# Reading a nanobody interface on a PadR-type regulator

An asparagine sits in a short loop just past the first helix of our target, a PadR N-terminal domain-containing transcription regulator from the Cyanobacteriota/Melainabacteria group. Its side-chain amide can both donate and accept hydrogen bonds, which makes it a natural partner for exposed backbone. Around it lie leucines, phenylalanines and several charged residues.

Target sequence: MTELLILAILLNGEYTIYKIKQKIENNFSVFLSASFGSIHPAMKKLEKNGYISAKRKMSSGGQKSSTYSITIEGKEHFKKLMTSEINESPTYSNQLINIKMMLLDLLDENLRKNTINLIKKYYEIHLLTARELLETLKASSAKEKERNFFQITHLKNYTDNISRELNRIQGLS

Starting nanobody (VHH) sequence: QVQLQESGGGLVQPGGSLRLSCAASGSILFIRRMGWYRQPPGKQREWVATITILGTAKYADSVKGRFAISRDNAKNTVYLQMNDLKPEDTAVYYCNAERRRGSSWGQGTQVTVSS

Predicted complex (target, then binder):
């Protein structure tokens, strides 16, 4: 997730690690929190793999500063990350979907359609899972349904919301 | 807001070459494509070429094979290499940057192809 955001930011400029962190905070803080503890290892991995490159400069005071830019390989890696299957924990997958949705404007039309279809597939599977649980709870005795009132009510609303989001996403493709 | 700074226009003989540049600044994070349009004398503005931030280029038929668009992501700058220039390429060339909603335009740079 952090690697994806770093690559996205570097598609439109070259920046120091501080500036990259600031841009993540300014544009994605609703969906995740940025820290140097997560950004620094991701930057090192991207640089080691040749997806970003650094220009190192010394200030007049002898301090090192590095600006980073995306490579051709990095652009291809961004495309791969955007079109990869969403097959993670529910918490991580929901964050990743939000980030991918925010980044759809950066994709060419065919890649955007592909990414939307992967998000649709995730929601279709998730909806089936939630519906199965709801049907199990609804098949319980009247006494058990009474005890599970908030579970049934919440899952019904949850499945309705997933269905609504899926319909909205289908209108995008 | 996106600000666009064009350069590289001028006067050139038929068959000559020019390279246009357009640097973007401001709210640039979600620019998804940049490109060039031109307005020939007495005519409407017409599309010339676009390039996405991922590098996919498209061209109007009238310039295919003669013009090449490229993008430097680090500098957030788009270039239009114009080769084998013809008198009909004479126009004011405008840079365009597209975001999620709306687009931004440069002030234009004059290209004149004349013997």
């Amino acid at each position: 997730m952090t690697e994806l955001l770093i690559l996205a930011i570097l598609l439109n400029g070259e920046y120091t690690i501080y500036k990259i962190k600031q841009k993540i905070e300014n544009n994605f803080s609703v969906f995740l929190s940025a820290s140097f503890g997560s950004i620094h290892p991701a930057m090192k991995k991207l640089e080691k793999n040749g997806y970003i490159s650094a220009k190192r400069k010394m200030s007049s005071g002898g301090q090192k500063s590095s600006t980073y830019s995306i490579t051709i390989e990095g652009k291809e890696h961004f495309k791969k990350l955007m079109t990869s299957e969403i097959n993670e924990s529910p918490t991580y997958s929901n964050q990743l979907i939000n980030i991918k949705m925010m980044l759809l404007d950066l994709l060419d039309e065919n890649l955007r359609k592909n990414t939307i279809n992967l998000i649709k597939k995730y929601y279709e599977i998730h909806l089936l899972t939630a519906r199965e649980l709801l049907e199990t709870l609804k098949a319980s005795s009247a006494k058990e349904k009474e005890r599970n009132f908030f579970q049934i009510t919440h899952l019904k609303n949850y499945t309705d919301n997933i269905s609504r989001e899926l319909n909205r996403i289908q209108g995008l493709s | 807001q996106v600000q666009l700074q064009e350069s590289g226009g001028g006067l050139v003989q038929p068959g000559g070459s020019l390279r246009l540049s357009c640097a973007a600044s401001g709210s640039i994070l979600f620019i998804r494509r940049m490109g060039w349009y031109r307005q020939p004398p007495g005519k409407q503005r017409e599309w010339v070429a676009t390039i996405t931030i991922l590098g996919t280029a498209k061209y109007a038929d009238s310039v295919k094979g003669r013009f090449a668009i490229s993008r430097d992501n680090a500098k957030n700058t788009v270039y239009l290499q114009m080769n084998d220039l013809k008198p009909e390429d004479t126009a004011v060339y405008y840079c365009n940057a597209e975001r999620r909603r709306g687009s931004s335009w440069g002030q234009g740079t004059q290209v004149t192809v004349s013997s």

Residues are numbered sequentially along each chain, not by an antibody scheme. Every structure here, and every gain, loss or tie, is computed rather than measured.

The asparagine is target Asn12, and the binder's CDR1 loop hydrogen-bonds to it through the backbone of Ile28, Leu29 and Ile31. In CDR2, Ile53 and Leu54 lie against a nonpolar patch around target Leu11, while Thr52 and Thr56 hydrogen-bond to target Asp108. CDR3 supplies a salt bridge from Arg100 to target Asp105, and the framework around Asn73 also meets the asparagine's loop. Each variant is built on, and compared with, the incumbent, meaning the best design so far.

## 1. L29F and T56H

Basically, L29F with T56H pushes predicted binding sharply downward. In the incumbent, binder Leu29 rests against target Ile9 and Asn27, and binder Thr56 hydrogen-bonds to target Asp108. The variant cannot be placed reliably on the target, so there are no new contacts to read.

A rigid phenyl ring may crowd the space that leucine occupies, and histidine may not reproduce the geometry of threonine's hydroxyl. Either mutation could be responsible, and neither is kept.

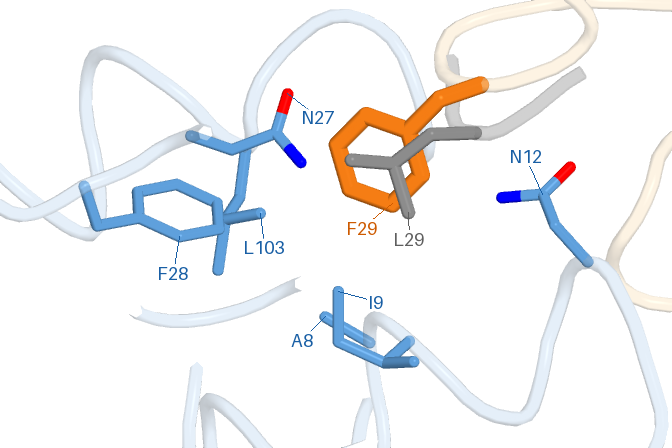
L29F near target Ile9, Asn12, Asn27 and Phe28, with the old side chain gray, the new one orange and target residues blue. Here and below, any dashes link polar atoms that lie close in one sampled model; the discussion ignores those that don't recur across predictions.

## 2. L54A

Against the target, the L54A variant is predicted to perform far worse than the incumbent. Leu54 of CDR2 reaches into a patch formed by target Leu11, Phe78, Lys79 and Leu107. With alanine there, no trustworthy bound arrangement emerges.

Because this mutation comes alone, the loss belongs to position 54. A methyl group probably covers too little of this largely nonpolar surface, to which even a lysine can contribute its hydrocarbon stem. The starting design remains the incumbent.

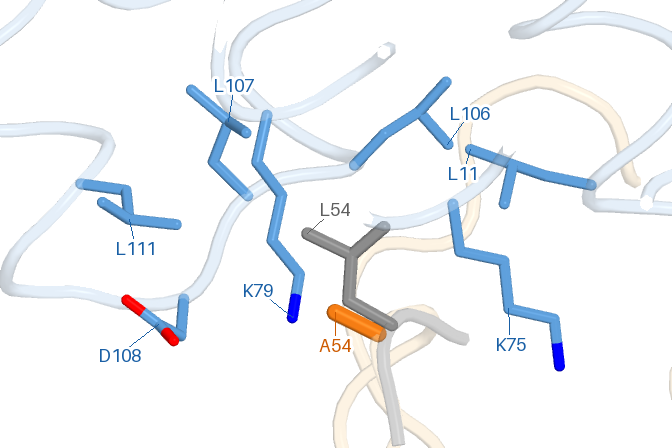
L54A among target Leu11, Lys75, Lys79, Leu106 and Leu107.

## 3. I31F and L54I

I31F with L54I may render the binder far less potent than the incumbent, according to the prediction. Beforehand, binder Ile31 bonds to target Asn12 through its backbone, and binder Leu54 covers the patch beside target Phe78. Afterward, the modelled complex is too uncertain to interpret.

Isoleucine matches leucine in size but branches closer to the backbone, so it may fit the patch differently. Phenylalanine at position 31 could also distort CDR1. We cannot separate the two effects, and both mutations are dropped.

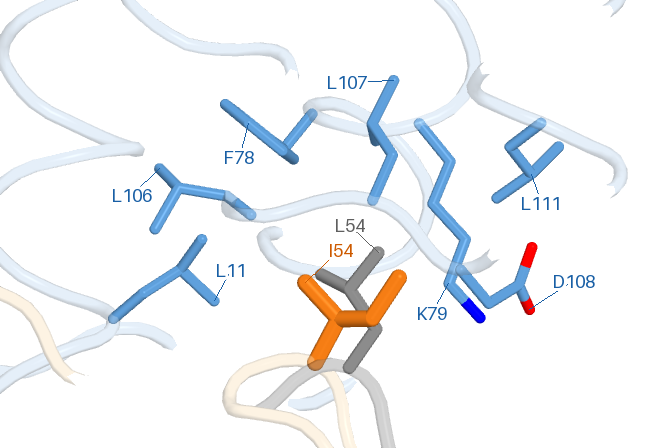
L54I beside target Leu11, Phe78, Lys79 and Leu107.

## 4. I31S

Basically, I31S drives computed binding steeply downward. Binder Ile31 contributes a backbone hydrogen bond to target Asn12, which serine could in principle make too, yet the variant finds no convincing position on the target.

The contacts therefore do not explain the loss. One plausible inference is that the isoleucine side chain supports the shape of CDR1, holding its backbone where the asparagine can reach it. Ile31 stays.

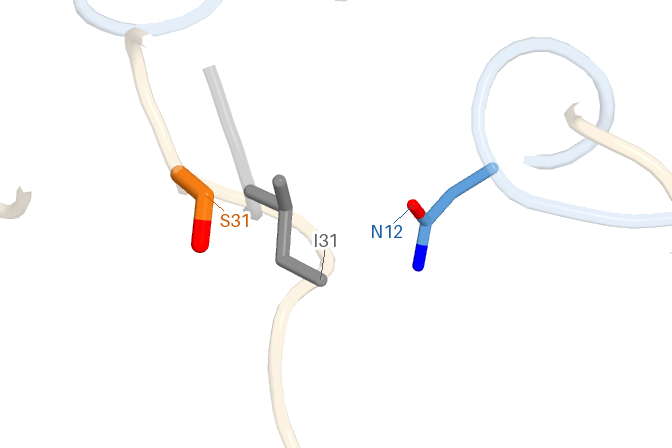
I31S beside target Asn12.

## 5. T56K

Against the target, the T56K variant performs better than the incumbent in the prediction. Thr56 of CDR2 hydrogen-bonds to target Asp108, whereas the new lysine lies against that aspartate without the bond.

A positive side chain near a carboxylate may be electrostatically favorable, although the model shows no salt bridge. Notice that giving up a hydrogen bond need not harm a design. T56K is carried forward.

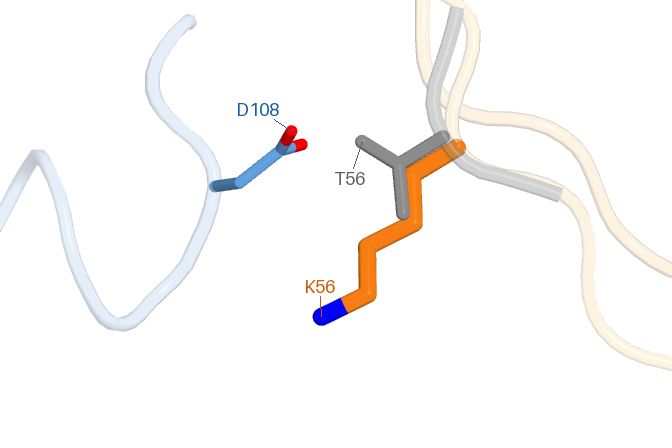
T56K next to target Asp108.

## 6. L29I

L29I is expected to leave the binder about as potent as the incumbent. Like leucine, isoleucine at this CDR1 position touches target Ile9 and Asn27 and keeps the backbone bond to Asn12. Elsewhere, binder Leu54 loses a contact that it makes with target Asp108 in the incumbent.

This part of the site seems to accept either branched aliphatic shape. A tie does not displace the incumbent, so Leu29 remains.

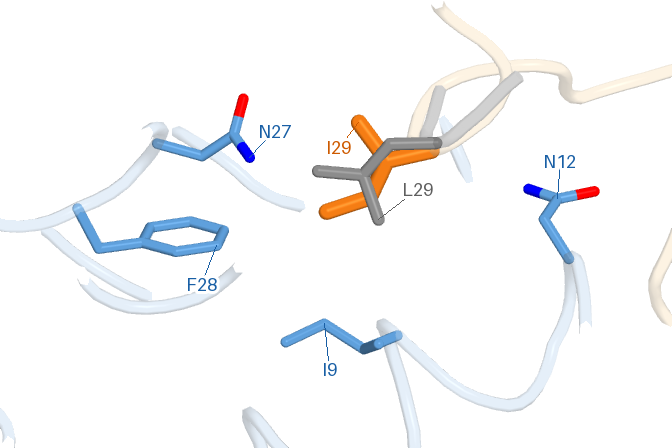
L29I with target Ile9, Asn12, Asn27 and Phe28.

## 7. I53V

Basically, I53V pushes predicted binding upward. Ile53 of CDR2 contacts target Leu11 and Leu106, while valine, shorter by one carbon, retains only Leu11. Binder Leu54 again loses its contact with target Asp108.

Lost contacts alone do not account for a gain. Perhaps the smaller side chain lets CDR2 settle with less strain while still covering the target's Leu11. Val53 joins Lys56 in the incumbent.

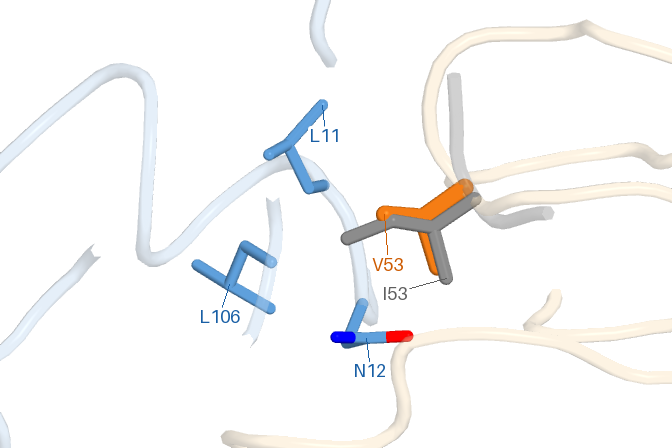
I53V near target Leu11, Asn12 and Leu106.

## 8. R32K

Against the target, the R32K variant is computed to perform on par with the incumbent. Arg32 of CDR1 leans on target Asp105 and hydrogen-bonds to its backbone, but it also lies near the positive charge of target Arg112. Lysine still touches Asp105, with neither the hydrogen bond nor the close approach of like charges.

A lost attraction and a relieved repulsion may roughly cancel. The mutation is not adopted.

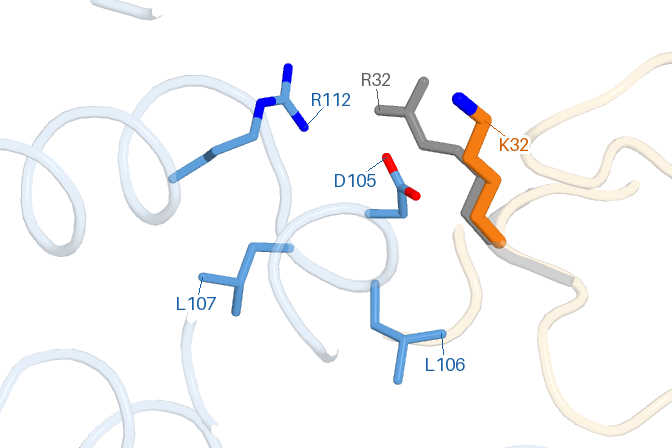
R32K with target Asp105, Leu106, Leu107 and Arg112.

## 9. L54F and R100G

L54F with R100G may make the binder more potent than the incumbent, as modelled. In CDR2, Phe54 keeps leucine's contacts with target Leu11, Phe78 and Lys79, and exchanges Leu107 for Lys75. In CDR3, glycine removes the salt bridge and only grazes target Asp105.

Neighboring contacts shift as well. Binder Phe30 now meets target Asp105, and binder Asn73 bonds to the backbone of target Leu10. Binder Arg32 stops packing against Asp105, binder Thr52 lets go of target Asp108, and binder Arg71 comes near the like charge of target Lys75.

The aromatic ring plausibly fills its patch more fully, but neither mutation can take the credit alone. We do learn that a design can improve without the CDR3 salt bridge. Both mutations are kept.

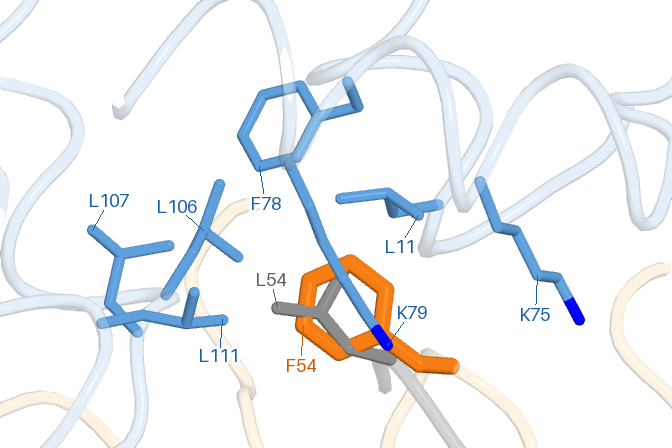
L54F among target Leu11, Lys75, Phe78, Lys79 and Leu107.

## 10. R32L, G55D and A57I

Basically, R32L, G55D and A57I together move predicted binding upward. In the incumbent, binder Arg32 rests on target Leu106, still close to target Arg112. Leucine removes that pairing of like charges and contacts both Leu106 and Leu107. In CDR2, Gly55 hardly reaches target Lys75, whereas Asp55 forms a salt bridge with it. Position 57 makes no lasting target contact before or after.

Meanwhile, binder Leu29 gains target Phe28, and binder Phe30 leaves target Asp105 and Leu106. A leucine against leucines and an acid against a lysine are both reasonable sources of the gain, though their shares are unknown. All three mutations enter the incumbent.

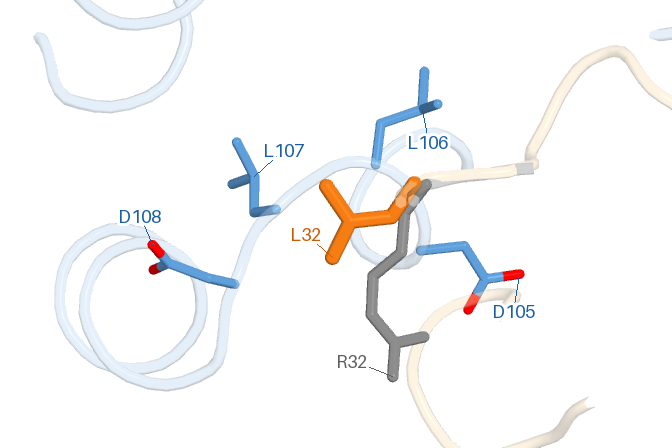
R32L near target Asp105, Leu106, Leu107 and Asp108.

## 11. L32K and F54V

Against the target, the variant with L32K and F54V is predicted to fare worse than the incumbent. Binder Lys32 still lies along target Leu106 and Leu107, but it brings positive charge back toward target Arg112. Binder Val54 reaches target Lys75 and Lys79 while losing Leu11 and Phe78.

Binder Leu29 also parts from target Phe28, and binder Val53 loses a backbone hydrogen bond to target Lys75. New packing, of binder Phe30 on target Asp105 and binder Asp55 on Lys75, apparently does not compensate. Repulsion and an underfilled patch may both contribute, and the incumbent stands.

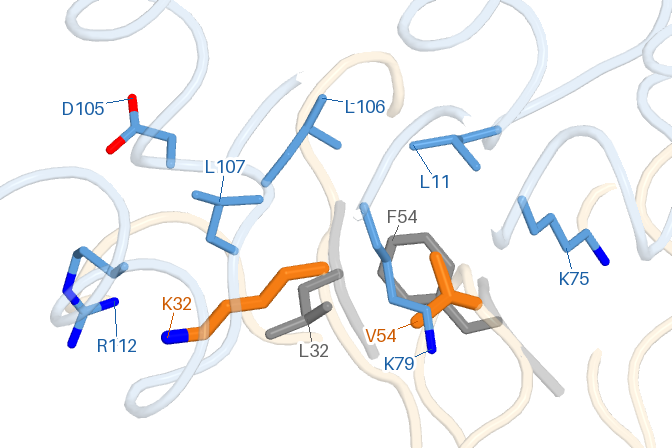
L32K and F54V with target Leu11, Lys75, Lys79, Leu106, Leu107 and Arg112.

## 12. F30D, R99P and G100W

F30D, R99P and G100W are expected to render the binder far less potent than the incumbent. Before the change, Phe30 of CDR1 sits against target Phe28, while Arg99 and Gly100 of CDR3 merely brush target Asp105. The variant yields no dependable complex.

Aspartate puts a charge where aromatic residues met, proline restricts the backbone, and tryptophan adds great bulk in place of flexible glycine. Any of these could be disruptive, and none is retained.

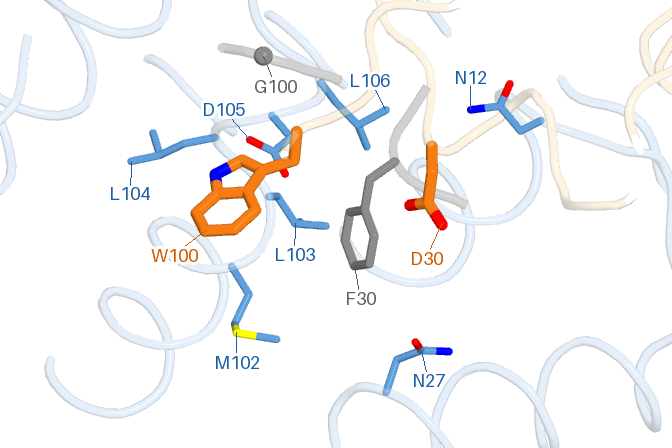
F30D and G100W, laid onto the incumbent's pose, near target Asn12, Asn27, Leu103, Asp105 and Leu106.

## 13. I31W and L32Y

Basically, I31W with L32Y sends modelled binding far downward. The incumbent uses the backbone of Ile31 to engage target Asn12, and the side chain of Leu32 to cover target Leu106 and Leu107. How the variant would sit on the target is unresolved.

Adjacent large rings may be more than CDR1 can accommodate in its bound shape. That would agree with the earlier sensitivity of position 31, although the tyrosine could also be responsible. Both mutations are discarded.

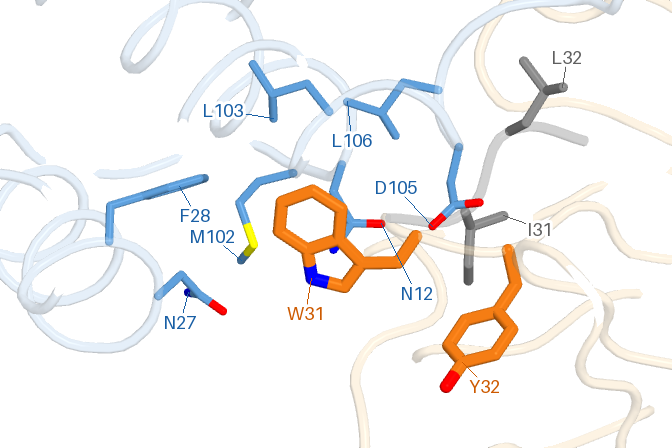
I31W and L32Y near target Asn12, Phe28, Asp105 and Leu106.

## 14. F54Y, R99N and R101Q

Against the target, the variant with F54Y, R99N and R101Q has predicted binding about level with the incumbent's. Binder Tyr54 preserves the ring's contacts with target Leu11, Lys75, Phe78 and Lys79, and adds a hydrogen bond to the backbone of target Leu106. In CDR3, position 99 loses its faint contact with target Asp105, and position 101 has no steady partner in either design.

The patch appears to accept either ring. The added bond may only repay the cost of stripping water from the hydroxyl, or the CDR3 mutations may offset it. The incumbent is unchanged.

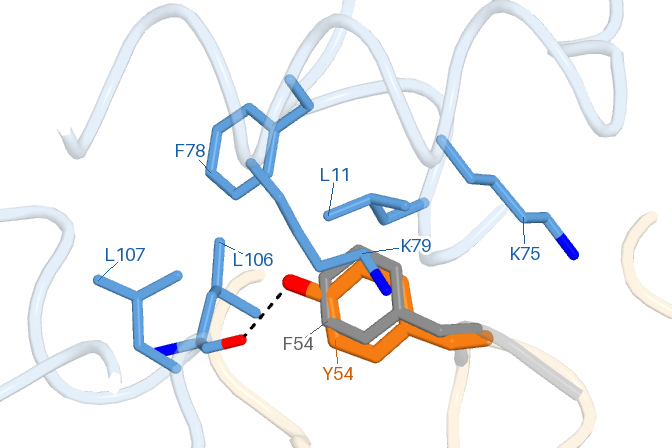
F54Y among target Leu11, Lys75, Phe78, Lys79 and Leu106.

## 15. I31A and R99N

I31A with R99N may leave the binder far less potent than the incumbent, by the prediction. Binder Ala31 keeps the backbone bond to target Asn12, and binder Asn99 gives up arginine's glancing contact with target Asp105. Binder Ile28 gains packing against Asn12, while binder Leu29 loses target Phe28.

These modest changes hardly explain so large a drop. Suspicion falls on I31A, since R99N also appears in the tied variant 14 and serine at position 31 is damaging by itself. Loss of support for CDR1 is again a reasonable inference. Neither mutation is kept.

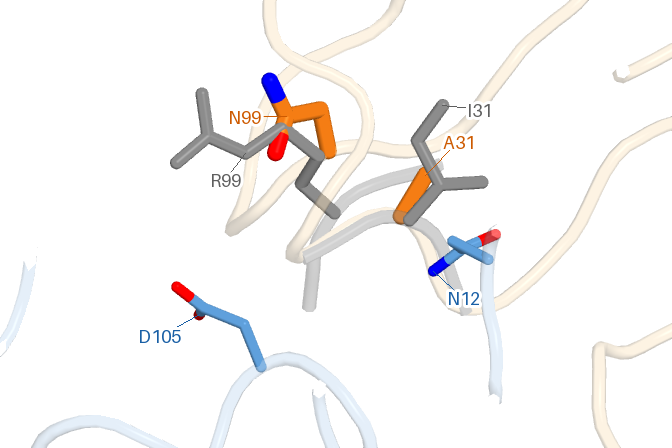
I31A and R99N with target Asn12 and Asp105.

## The resulting design

The best design overall is variant 10, which carries R32L, I53V, L54F, G55D, T56K, A57I and R100G. It is predicted to bind far better than the starting nanobody, and its interface is modelled with confidence.

Final sequence: QVQLQESGGGLVQPGGSLRLSCAASGSILFILRMGWYRQPPGKQREWVATITVFDKIKYADSVKGRFAISRDNAKNTVYLQMNDLKPEDTAVYYCNAERGRGSSWGQGTQVTVSS

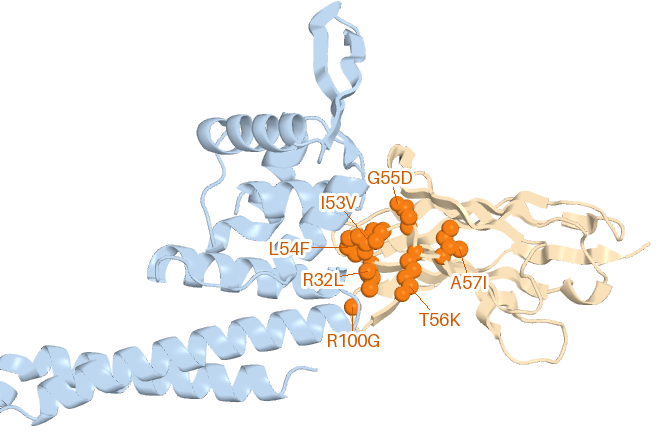
The whole final complex, with the target pale blue, the binder pale orange and side chains that differ from the start as orange spheres.

## What this target wants from a binder

The predictions favor a CDR1 that presents its backbone to target Asn12, with isoleucine at binder position 31. Leucine or isoleucine suits position 29, against target Ile9 and Asn27. In the best design, binder Phe30 meets target Phe28, and an uncharged leucine at position 32 covers target Leu106 and Leu107. Framework residues Arg71, Asn73 and Ala74 engage the target from Leu10 to Glu14, though no variant tests them.

In CDR2, the predictions favor valine at 53 and lysine at 56, each supported by a single mutation. Combined mutations point to phenylalanine or tyrosine at 54, spanning target Leu11 and Phe78, and to aspartate at 55, facing target Lys75. CDR3 appears to need little direct contact.

The clearest things to avoid are serine at binder position 31 and alanine at 54. With less certainty, because the mutations come in groups, the predictions also disfavor alanine or aromatic rings at 31, valine or isoleucine at 54, rings at 29 or 32, positive charge near target Arg112, and an acid at 30 combined with proline and tryptophan in CDR3.